Tuning a minibinder against isopentenyl-diphosphate Delta-isomerase

The starting design is a helical minibinder of 66 residues, set against isopentenyl-diphosphate Delta-isomerase from Pseudomonadota.

Target sequence: MNAHPIIIPAIAEDGSLYPVEKLKAHEDGLFHLAISIFVFDGEHLLIQKRAASKYHCGGLWANTCCSHPYWDEPSDSCARRRLNEELGFNVPLSRRRVVEYSADVGGGLHEHEKVTMYVGSADRATLEVKPNPLEVDEVRWVTPADLATEIAEHPERFTPWFRIYAERYPDLHV

Starting design: QSFQAIIRNELSPAALERLKRILMRLKRSLEENGRFSEEVVQELFEWAAENGFSADQARVVLDRMI

In silico complex, binder last:
């Protein structure tokens, strides 16, 4: 059996983009583009529990949606596509920040990313969230205060990137 | 109709449960042996065929585990 690799945009020292295999980028800690989505209803953030079958950080809580654009894919298109693929809905998304982040994520994999962060709004009373069981086990809504408490008490339940984002960017809902 | 939409909306509970078990075995194989078990990959492709999915769609499943 042969899998076709996903190709993502990595960033050279001069800032230019070049194509790399997704797994290789993470094995070698290559600097690459990513997207990260935060969907709010007021202060409440929609968070996801990664499917237990995910190779790294399976069963851990993360923000609404994180992913990597394909080589030819604009970040805005990636964000809309991946939100729908993972959680079964779309809302308008606005770019909020561009940040750099790195962390070890287990299984010999490393994240080093230039992340475009998107914010969206929803009404949780009417929003139909349909998690894709291949990628997401569960979702819930959480306030920043409760999230901070949960991370402080049980950091092992949250992905490295979500702990970092929650600490550095607590006001994304504003 | 996308593969992800079909998975969410049309898969029987039994087919979904079998898929989850196959994926957990693939994860364990990767953790223990550094690679997917060929036998379990074959089970994934058989599961896909039985449920009306293509070989390419089964490959997407493997890719999303990473």
């Amino acid at each position: 059996m042969n899998a076709h690799p996903i190709i993502i945009p990595a960033i050279a020292e001069d800032g230019s983009l070049y194509p790399v295999e997704k797994l290789k980028a993470h094995e070698d800690g290559l600097f690459h583009l990513a997207i990260s989505i935060f969907v709010f209803d007021g202060e409440h953030l929609l968070i996801q529990k990664r499917a237990a079958s995910k190779y790294h950080c399976g069963g851990l809580w993360a923000n609404t949606c994180c992913s990597h654009p394909y080589w030819d894919e604009p970040s805005d298109s990636c964000a809309r596509r991946r939100l729908n693929e993972e959680l079964g809905f779309n809302v308008p998304l606005s770019r909020r920040r561009v940040v750099e982040y790195s962390a070890d994520v287990g299984g010999g994999l490393h994240e080093h990313e230039k992340v475009t962060m998107y914010v969206g709004s929803a009404d949780r009373a009417t929003l139909e969230v349909k998690p894709n069981p291949l990628e997401v086990d569960e979702v819930r809504w959480v306030t920043p205060a409760d999230l901070a408490t949960e991370i402080a008490e049980h950091p092992e339940r949250f992905t490295p990137w979500f702990r970092i984002y929650a600490e550095r960017y607590p006001d994304l809902h504003v | 109709q996308s593969f992800q939409a079909i998975i969410r909306n049309e898969l029987s509970p039994a087919a979904l449960e079998r898929l989850k078990r196959i994926l957990m075995r693939l994860k364990r194989s990767l953790e223990e042996n550094g690679r997917f078990s060929e036998e379990v990959v074959q089970e994934l492709f058989e599961w896909a065929a039985e449920n009306g999915f293509s070989a390419d769609q089964a490959r997407v499943v493997l890719d999303r585990m990473i």

The binder's first two helices lie against the target loop carrying Pro133 and Leu134. Helix 2 continues along the target loop from Ala52 to Tyr55, which helix 4 also meets while reaching toward the target's N-terminus. All structures and outcomes here come from computation, with no affinity measured. Each trial mutates the best design so far.

1. V61M/M65V changes helix 4, where Val61 rests on target Leu134 and Met65 shares a backbone hydrogen bond with target Tyr55. The pair comes out ahead in the prediction and is kept. Both contacts survive, while binder Leu23 replaces Ile7 and Leu19 against target Leu134. Repacking around that leucine may help, though neither mutation can be credited alone.

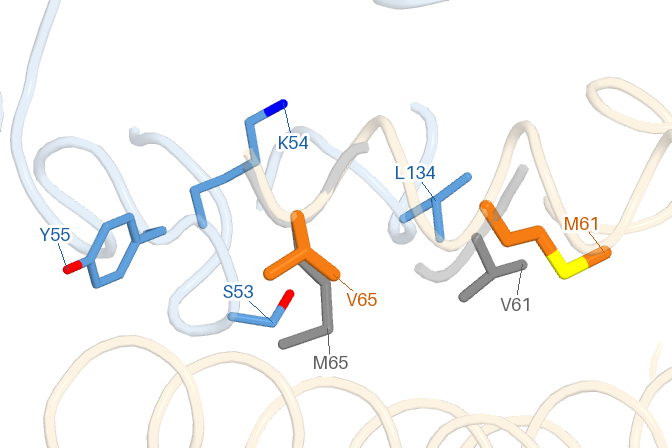
V61M/M65V near target Tyr55 and Leu134, with old side chains gray, new ones orange and target residues blue. Only one of the repeated predictions is pictured each time, with dashes for its possible hydrogen bonds; the text follows the consensus of the predictions, so the two can differ.

2. Q4D/Q57D replaces Gln4, which touches target Glu85 from helix 1, and Gln57 in helix 4, which has no lasting target contact. The prediction puts this design ahead, so both mutations stay. Asp4 hydrogen-bonds to target Asn132, binder Phe3 and Ile7 pick up target Leu134, and Asp57 remains unengaged. These gains may outweigh placing Asp4 beside the negative target Glu85.

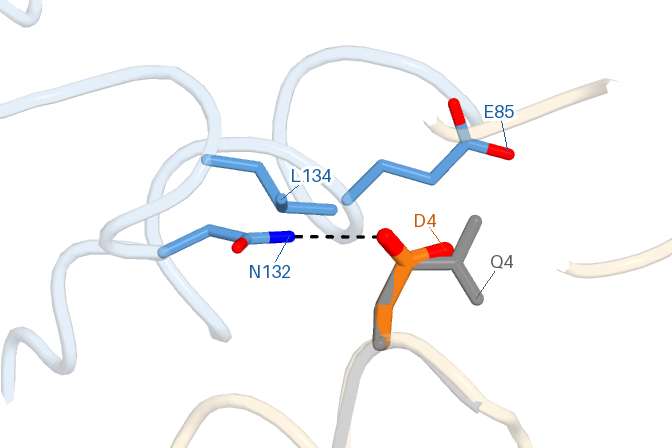
Q4D with target Glu85, Asn132 and Leu134.

3. L23K puts a charge in helix 2, where binder Leu23 only grazes target Ser53 and Leu134. It comes out far behind in the prediction. The lysine meets target Ser53 and hydrogen-bonds to the backbone of target Leu134, but that probably cannot repay the cost of partly burying a charge among nonpolar side chains.

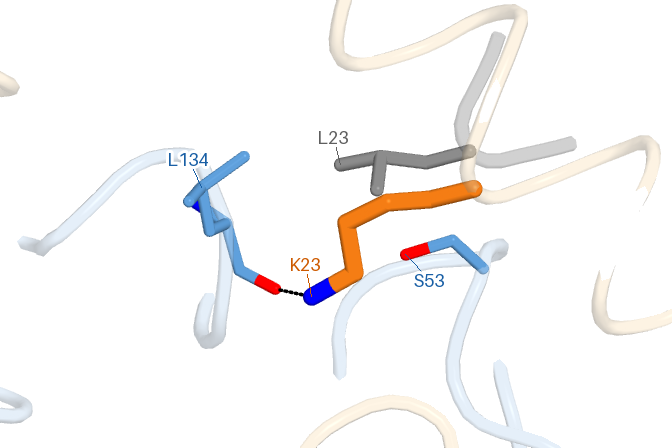
L23K with target Ser53 and Leu134.

4. S54T adds a methyl group to binder Ser54, a loop residue with no regular partner on the target. The prediction is about level, and serine stays. Threonine finds no partner either, which may explain the indifference.

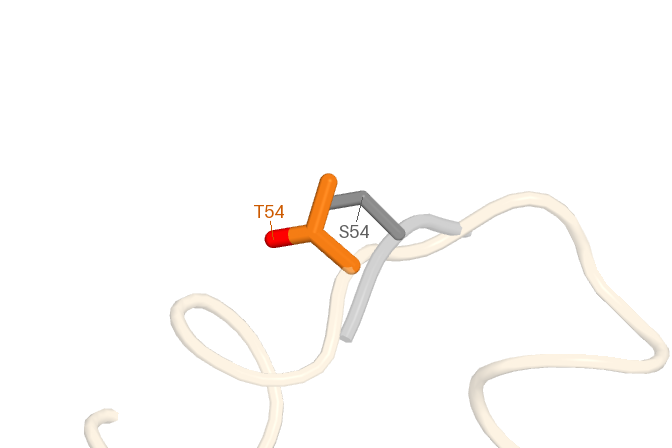
S54T, with no target residue near enough to draw.

5. K27F/L30A alters two helix 2 residues that touch target Tyr55. Lys27 also lies along target Ser53 and Lys54 and hydrogen-bonds to the target backbone at Ala52 and Lys54. This design falls far behind in the prediction. Both replacements still reach target Tyr55, but phenylalanine's side chain cannot donate hydrogen bonds. Their loss is a plausible cause, although the smaller Ala30 may contribute.

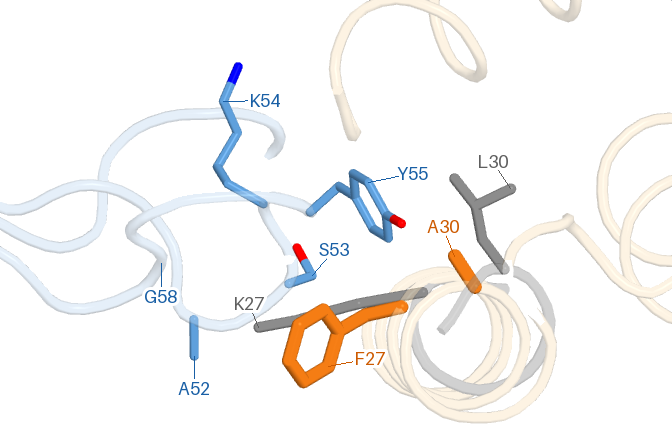
K27F/L30A beside the target loop from Ala52 to Tyr55.

6. V65D/I66W changes the binder's tail, where Val65 pairs its backbone with that of target Tyr55 and Ile66 touches the target's Leu23. The predicted result is roughly a tie, and neither is kept. Asp65 forms a salt bridge with target Lys22, Trp66 takes over the backbone pairing, and binder Phe36 reaches target Met1. Losses elsewhere, including binder Ile7 against target Leu134, may cancel these gains.

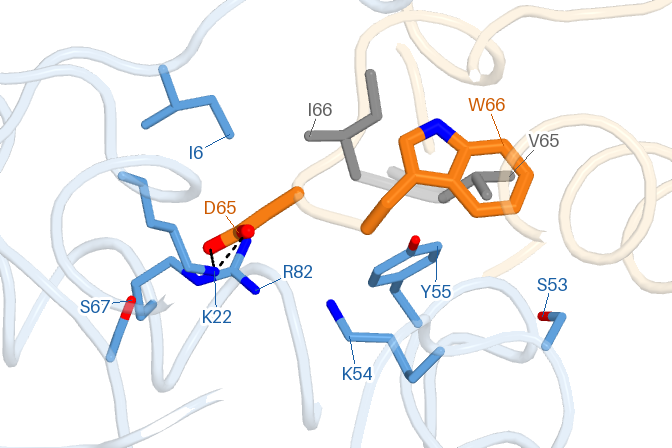
V65D/I66W near target Lys22 and Tyr55, with the old binder overlaid on the new pose.

7. K27E reverses the charge of binder Lys27, which donates hydrogen bonds to the target backbone at Ala52 and Lys54. The prediction leaves it far behind. Glu27 still touches target Ser53 and Tyr55 but makes neither bond. With only one residue changed, this suggests that the loop's backbone carbonyls favor a positively charged donor.

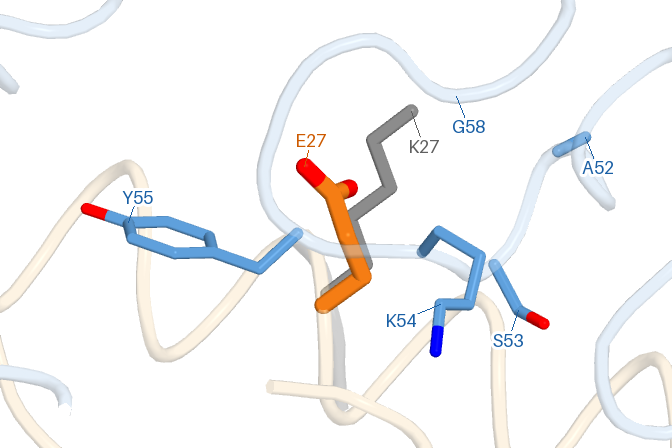
K27E with target Ala52, Ser53, Lys54 and Tyr55.

8. L16F/I66V enlarges Leu16, which sits on target Pro133, and trims Ile66, which touches the target's Leu23. Together they come out behind in the prediction. Phe16 keeps its contact, and Val66 adds target Lys22 and a backbone hydrogen bond to target His56. Binder Arg8 loses touch with target Gly88 and Pro131, so the ring might disturb nearby packing, but the mutations' effects cannot be separated.

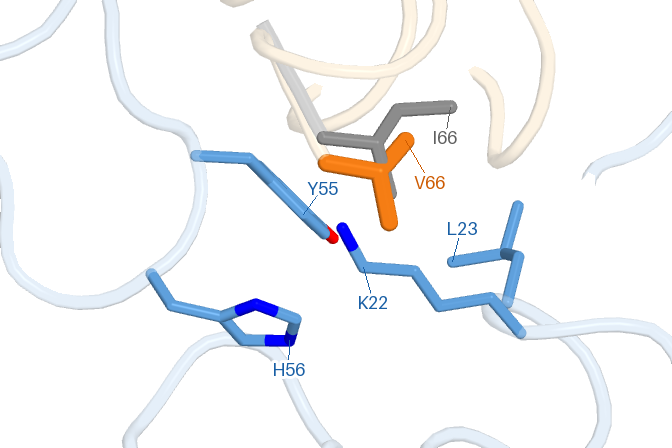
I66V with target Lys22, Leu23, Tyr55 and His56.

9. R8K swaps one positive residue for another in helix 1. Arg8 hydrogen-bonds to the target backbone at Asn84 and Glu85, and lies against target Gly88 and Lys130 through Asn132. Lysine ends up behind in the prediction. It loses the target Glu85 bond and Gly88 contact, probably because a single amino group cannot span what arginine's broad guanidinium does.

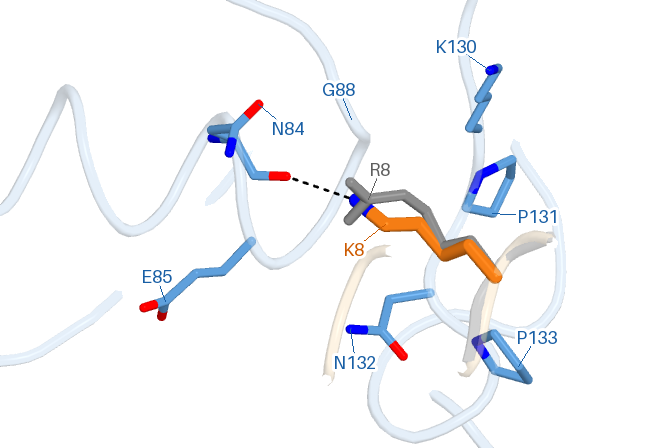
R8K with target Asn84, Glu85, Gly88 and Lys130 through Pro133.

10. L19V shortens Leu19, a helix 2 residue in contact with target Leu134. The design comes out ahead in the prediction and becomes the best design so far. Valine holds that contact, while binder Lys20 reaches target Pro133 and binder Asp63 forms a salt bridge with target Lys22. The smaller side chain may let the helix settle closer.

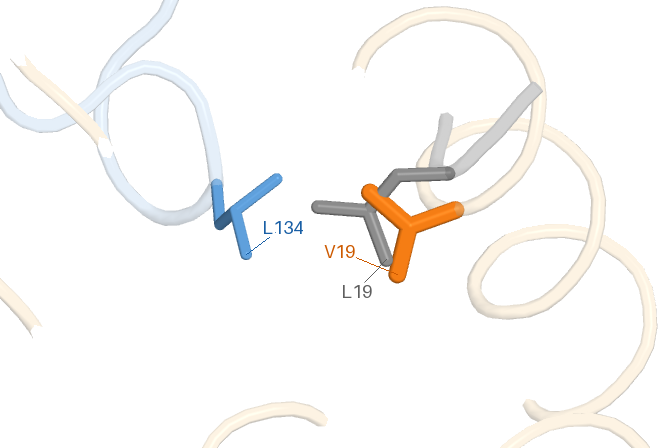
L19V with target Leu134.

11. L23I moves the side-chain branch of binder Leu23, which now rests against target Leu134. It lands far behind in the prediction. Ile23 keeps that contact and adds target Ser53, while binder Met24 loses target Ala52. These small shifts hardly explain the drop, though branching next to the backbone may fit poorly here.

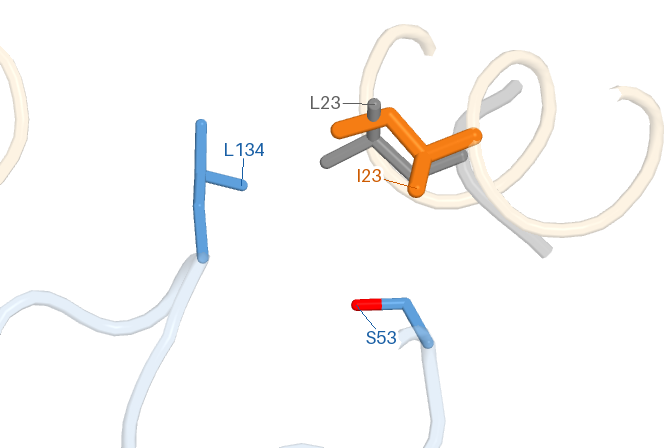
L23I with target Ser53 and Leu134.

12. L16F/L62N changes Leu16, on target Pro133, and Leu62, which has no consistent target contact. The prediction places the pair behind. Phe16 extends to target Leu134, Asn62 brushes target Ala3, and binder Lys20 leaves target Pro133. Both designs with Phe16 have lost ground, which hints at crowding, but neither tests it alone.

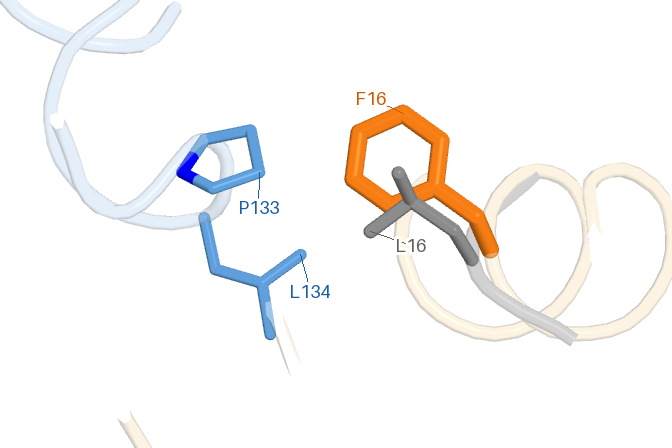
L16F with target Pro133 and Leu134.

13. M61I replaces Met61, now only in glancing contact with target Leu134. The two designs are about even in the prediction, so methionine remains. Isoleucine sits more fully against that leucine, suggesting that this position tolerates different nonpolar shapes without rewarding the extra contact.

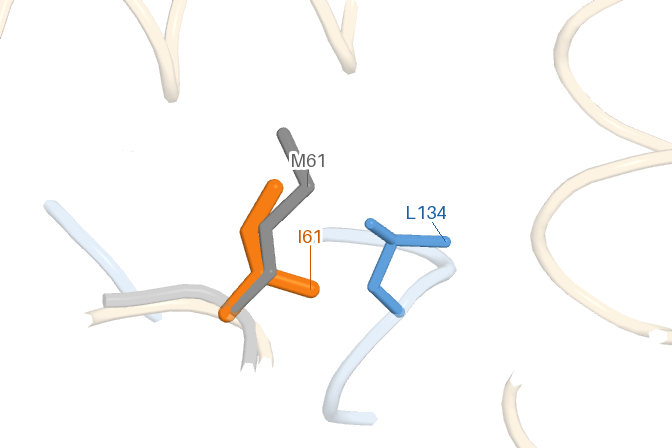
M61I with target Leu134.

14. L62F/R64A changes the unengaged Leu62 along with Arg64, which forms salt bridges with target Glu85 and Glu135 and bonds through its backbone to target Lys54. The pair comes out far behind in the prediction. Phe62 reaches target Ala3 and Ala64 keeps the backbone bond, but the salt bridges vanish, as does binder Asp4's bond to target Asn132. The missing charge is the likelier cause, though Phe62 may share the blame.

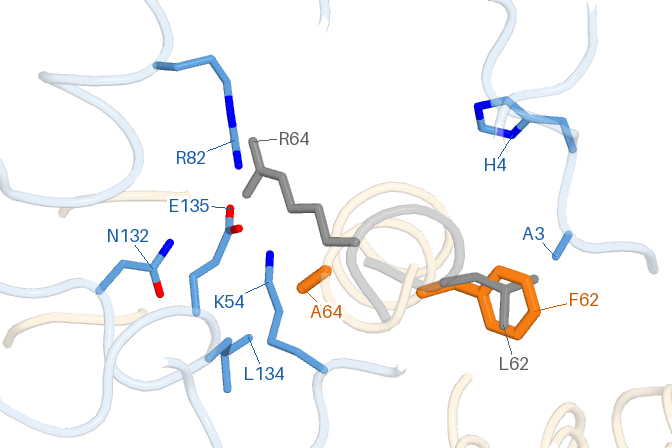
L62F/R64A with target Ala3, Lys54, Asn132 and Glu135.

15. L30K/R64E puts a charge at Leu30, which leans on target Tyr55, and reverses that of Arg64, the partner of target Glu85 and Glu135. In the prediction, this falls far behind. Lys30 still touches the tyrosine. Glu64 finds salt bridges with target Lys54 and Arg82 but sits near the negative target Glu135. The new pairings may be poor substitutes for arginine's, although Lys30 could also be costly.

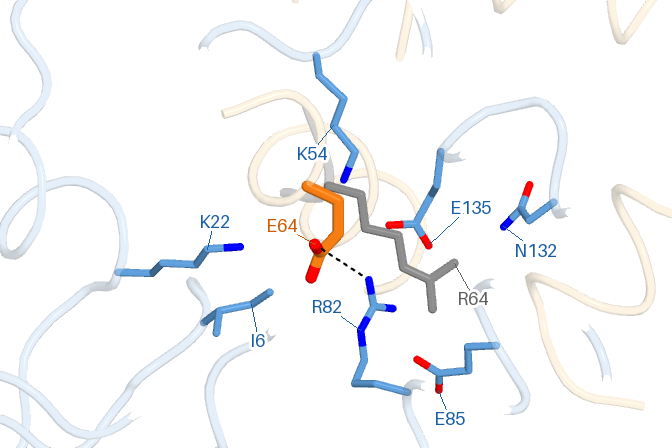
R64E with target Lys54, Arg82, Glu85 and Glu135.

16. L30P places proline in helix 2, where Leu30 meets target Tyr55. The prediction has it far behind. Both Pro30 and binder Glu31 lose contact with the tyrosine. Proline lacks the backbone NH that a helix uses for hydrogen bonding, so local distortion is a likely reason.

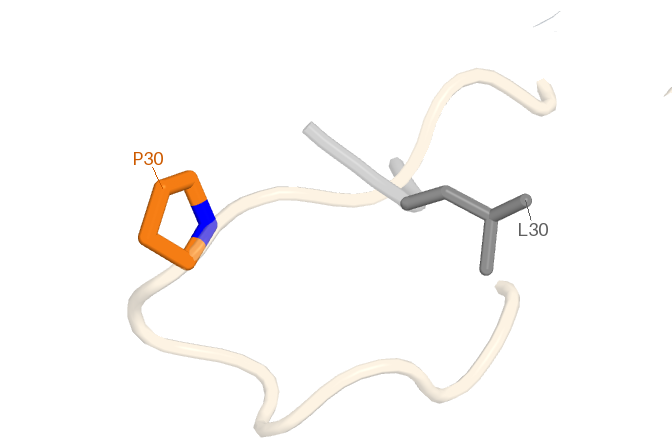
L30P, with the old binder overlaid on the new pose and no target residue near enough to draw.

17. F3M replaces Phe3 in helix 1, which by now has no persistent contact with the target. Methionine comes out ahead in the prediction and is carried forward. It makes no persistent contact either, and the rest of the interface is unchanged, so the contacts do not explain the gain.

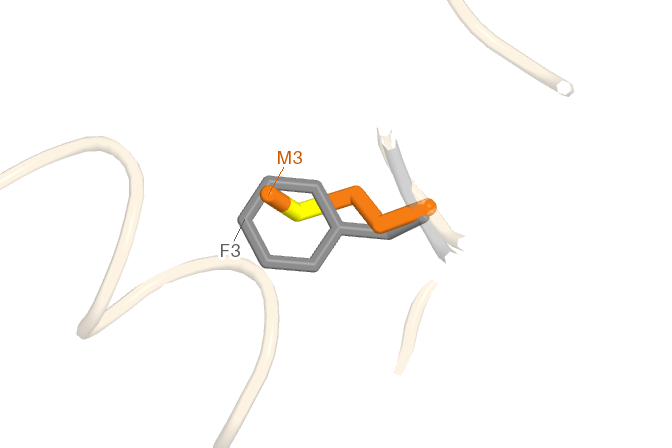
F3M, with no target residue in drawing range.

18. V65Q gives a polar side chain to binder position 65, where valine pairs its backbone with that of target Tyr55. The prediction shows little change, and valine stays. Gln65 preserves the pairing and adds a hydrogen bond to target Ser53, which may only replace a bond to water.

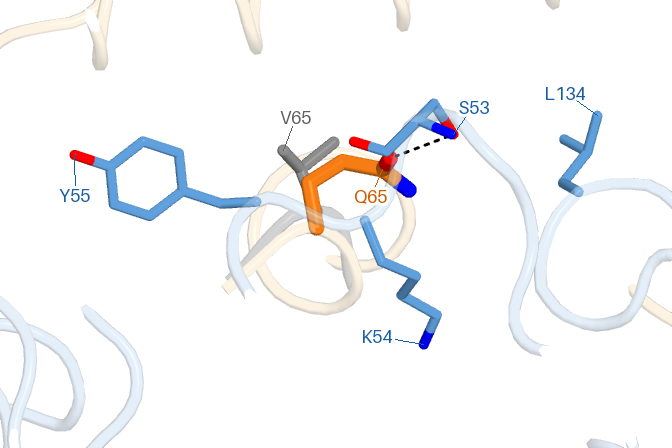
V65Q with target Ser53, Lys54 and Tyr55.

19. V41F/I66L changes Val41, which touches target Met1 from helix 3, and Ile66, which now lies against target Lys22 and Leu23 and bonds through its backbone to target His56. The design comes out far behind in the prediction. Both replacements keep those contacts, but binder Phe45 loses target Met1. Phe41 may crowd its neighbor, though Leu66 cannot be excluded as a cause.

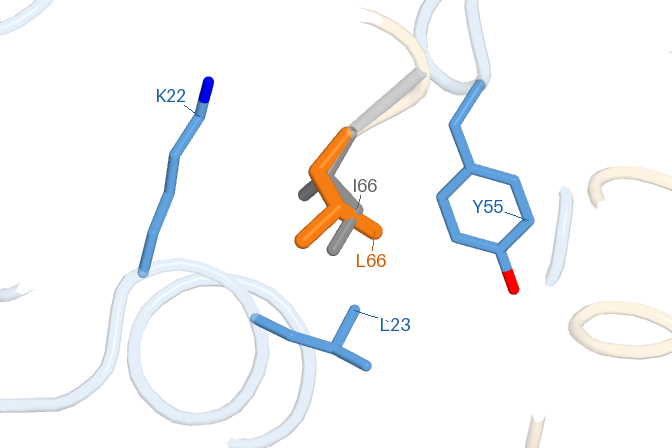
I66L with target Lys22, Leu23 and Tyr55.

The best design overall comes from trial 17 and carries F3M/Q4D/L19V/Q57D/V61M/M65V. It comes out far ahead of the start in the prediction, with a confidently modelled interface.

Final design: QSMDAIIRNELSPAALERVKRILMRLKRSLEENGRFSEEVVQELFEWAAENGFSADDARVMLDRVI

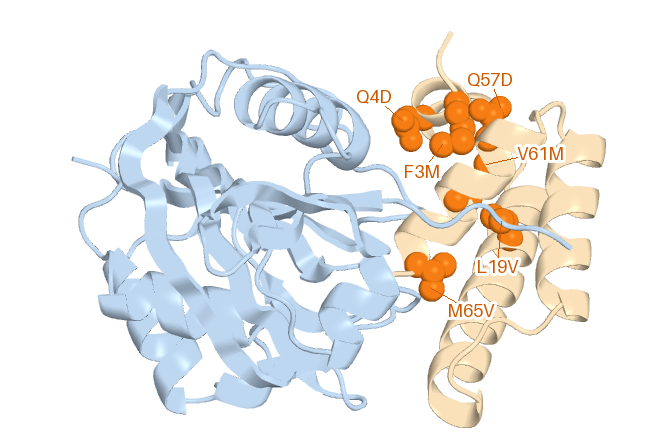
The final complex, with the target pale blue, the binder pale orange and side chains that differ from the start as orange spheres.

Against this target, the predictions favor positive side chains in specific places. Binder Arg8 bonds to the target backbone around Asn84 and Glu85, where lysine does less well, and binder Lys27 does similar work at target Ala52. Binder Arg64 pairs with target Glu85 and Glu135 and looks worth keeping, although it is never changed alone.

Around target Pro133 and Leu134, the predictions favor nonpolar side chains of particular shapes: valine at binder position 19, leucine at 23, methionine or isoleucine at 61, and probably leucine at 16. Target Tyr55 is well served by binder Leu30 in an intact helix and by the backbone of binder position 65, where valine and glutamine fare alike. Methionine is favored at binder position 3 for unclear reasons, and Asp4 with Asp57 only as a tested pair.

The predictions argue against lysine or isoleucine at binder position 23, glutamate at 27 and proline at 30. More tentatively, they discourage removing the positive charge at 64 or putting phenylalanine at 16, 27 or 41. An added hydrogen bond or salt bridge is not enough by itself to improve predicted binding.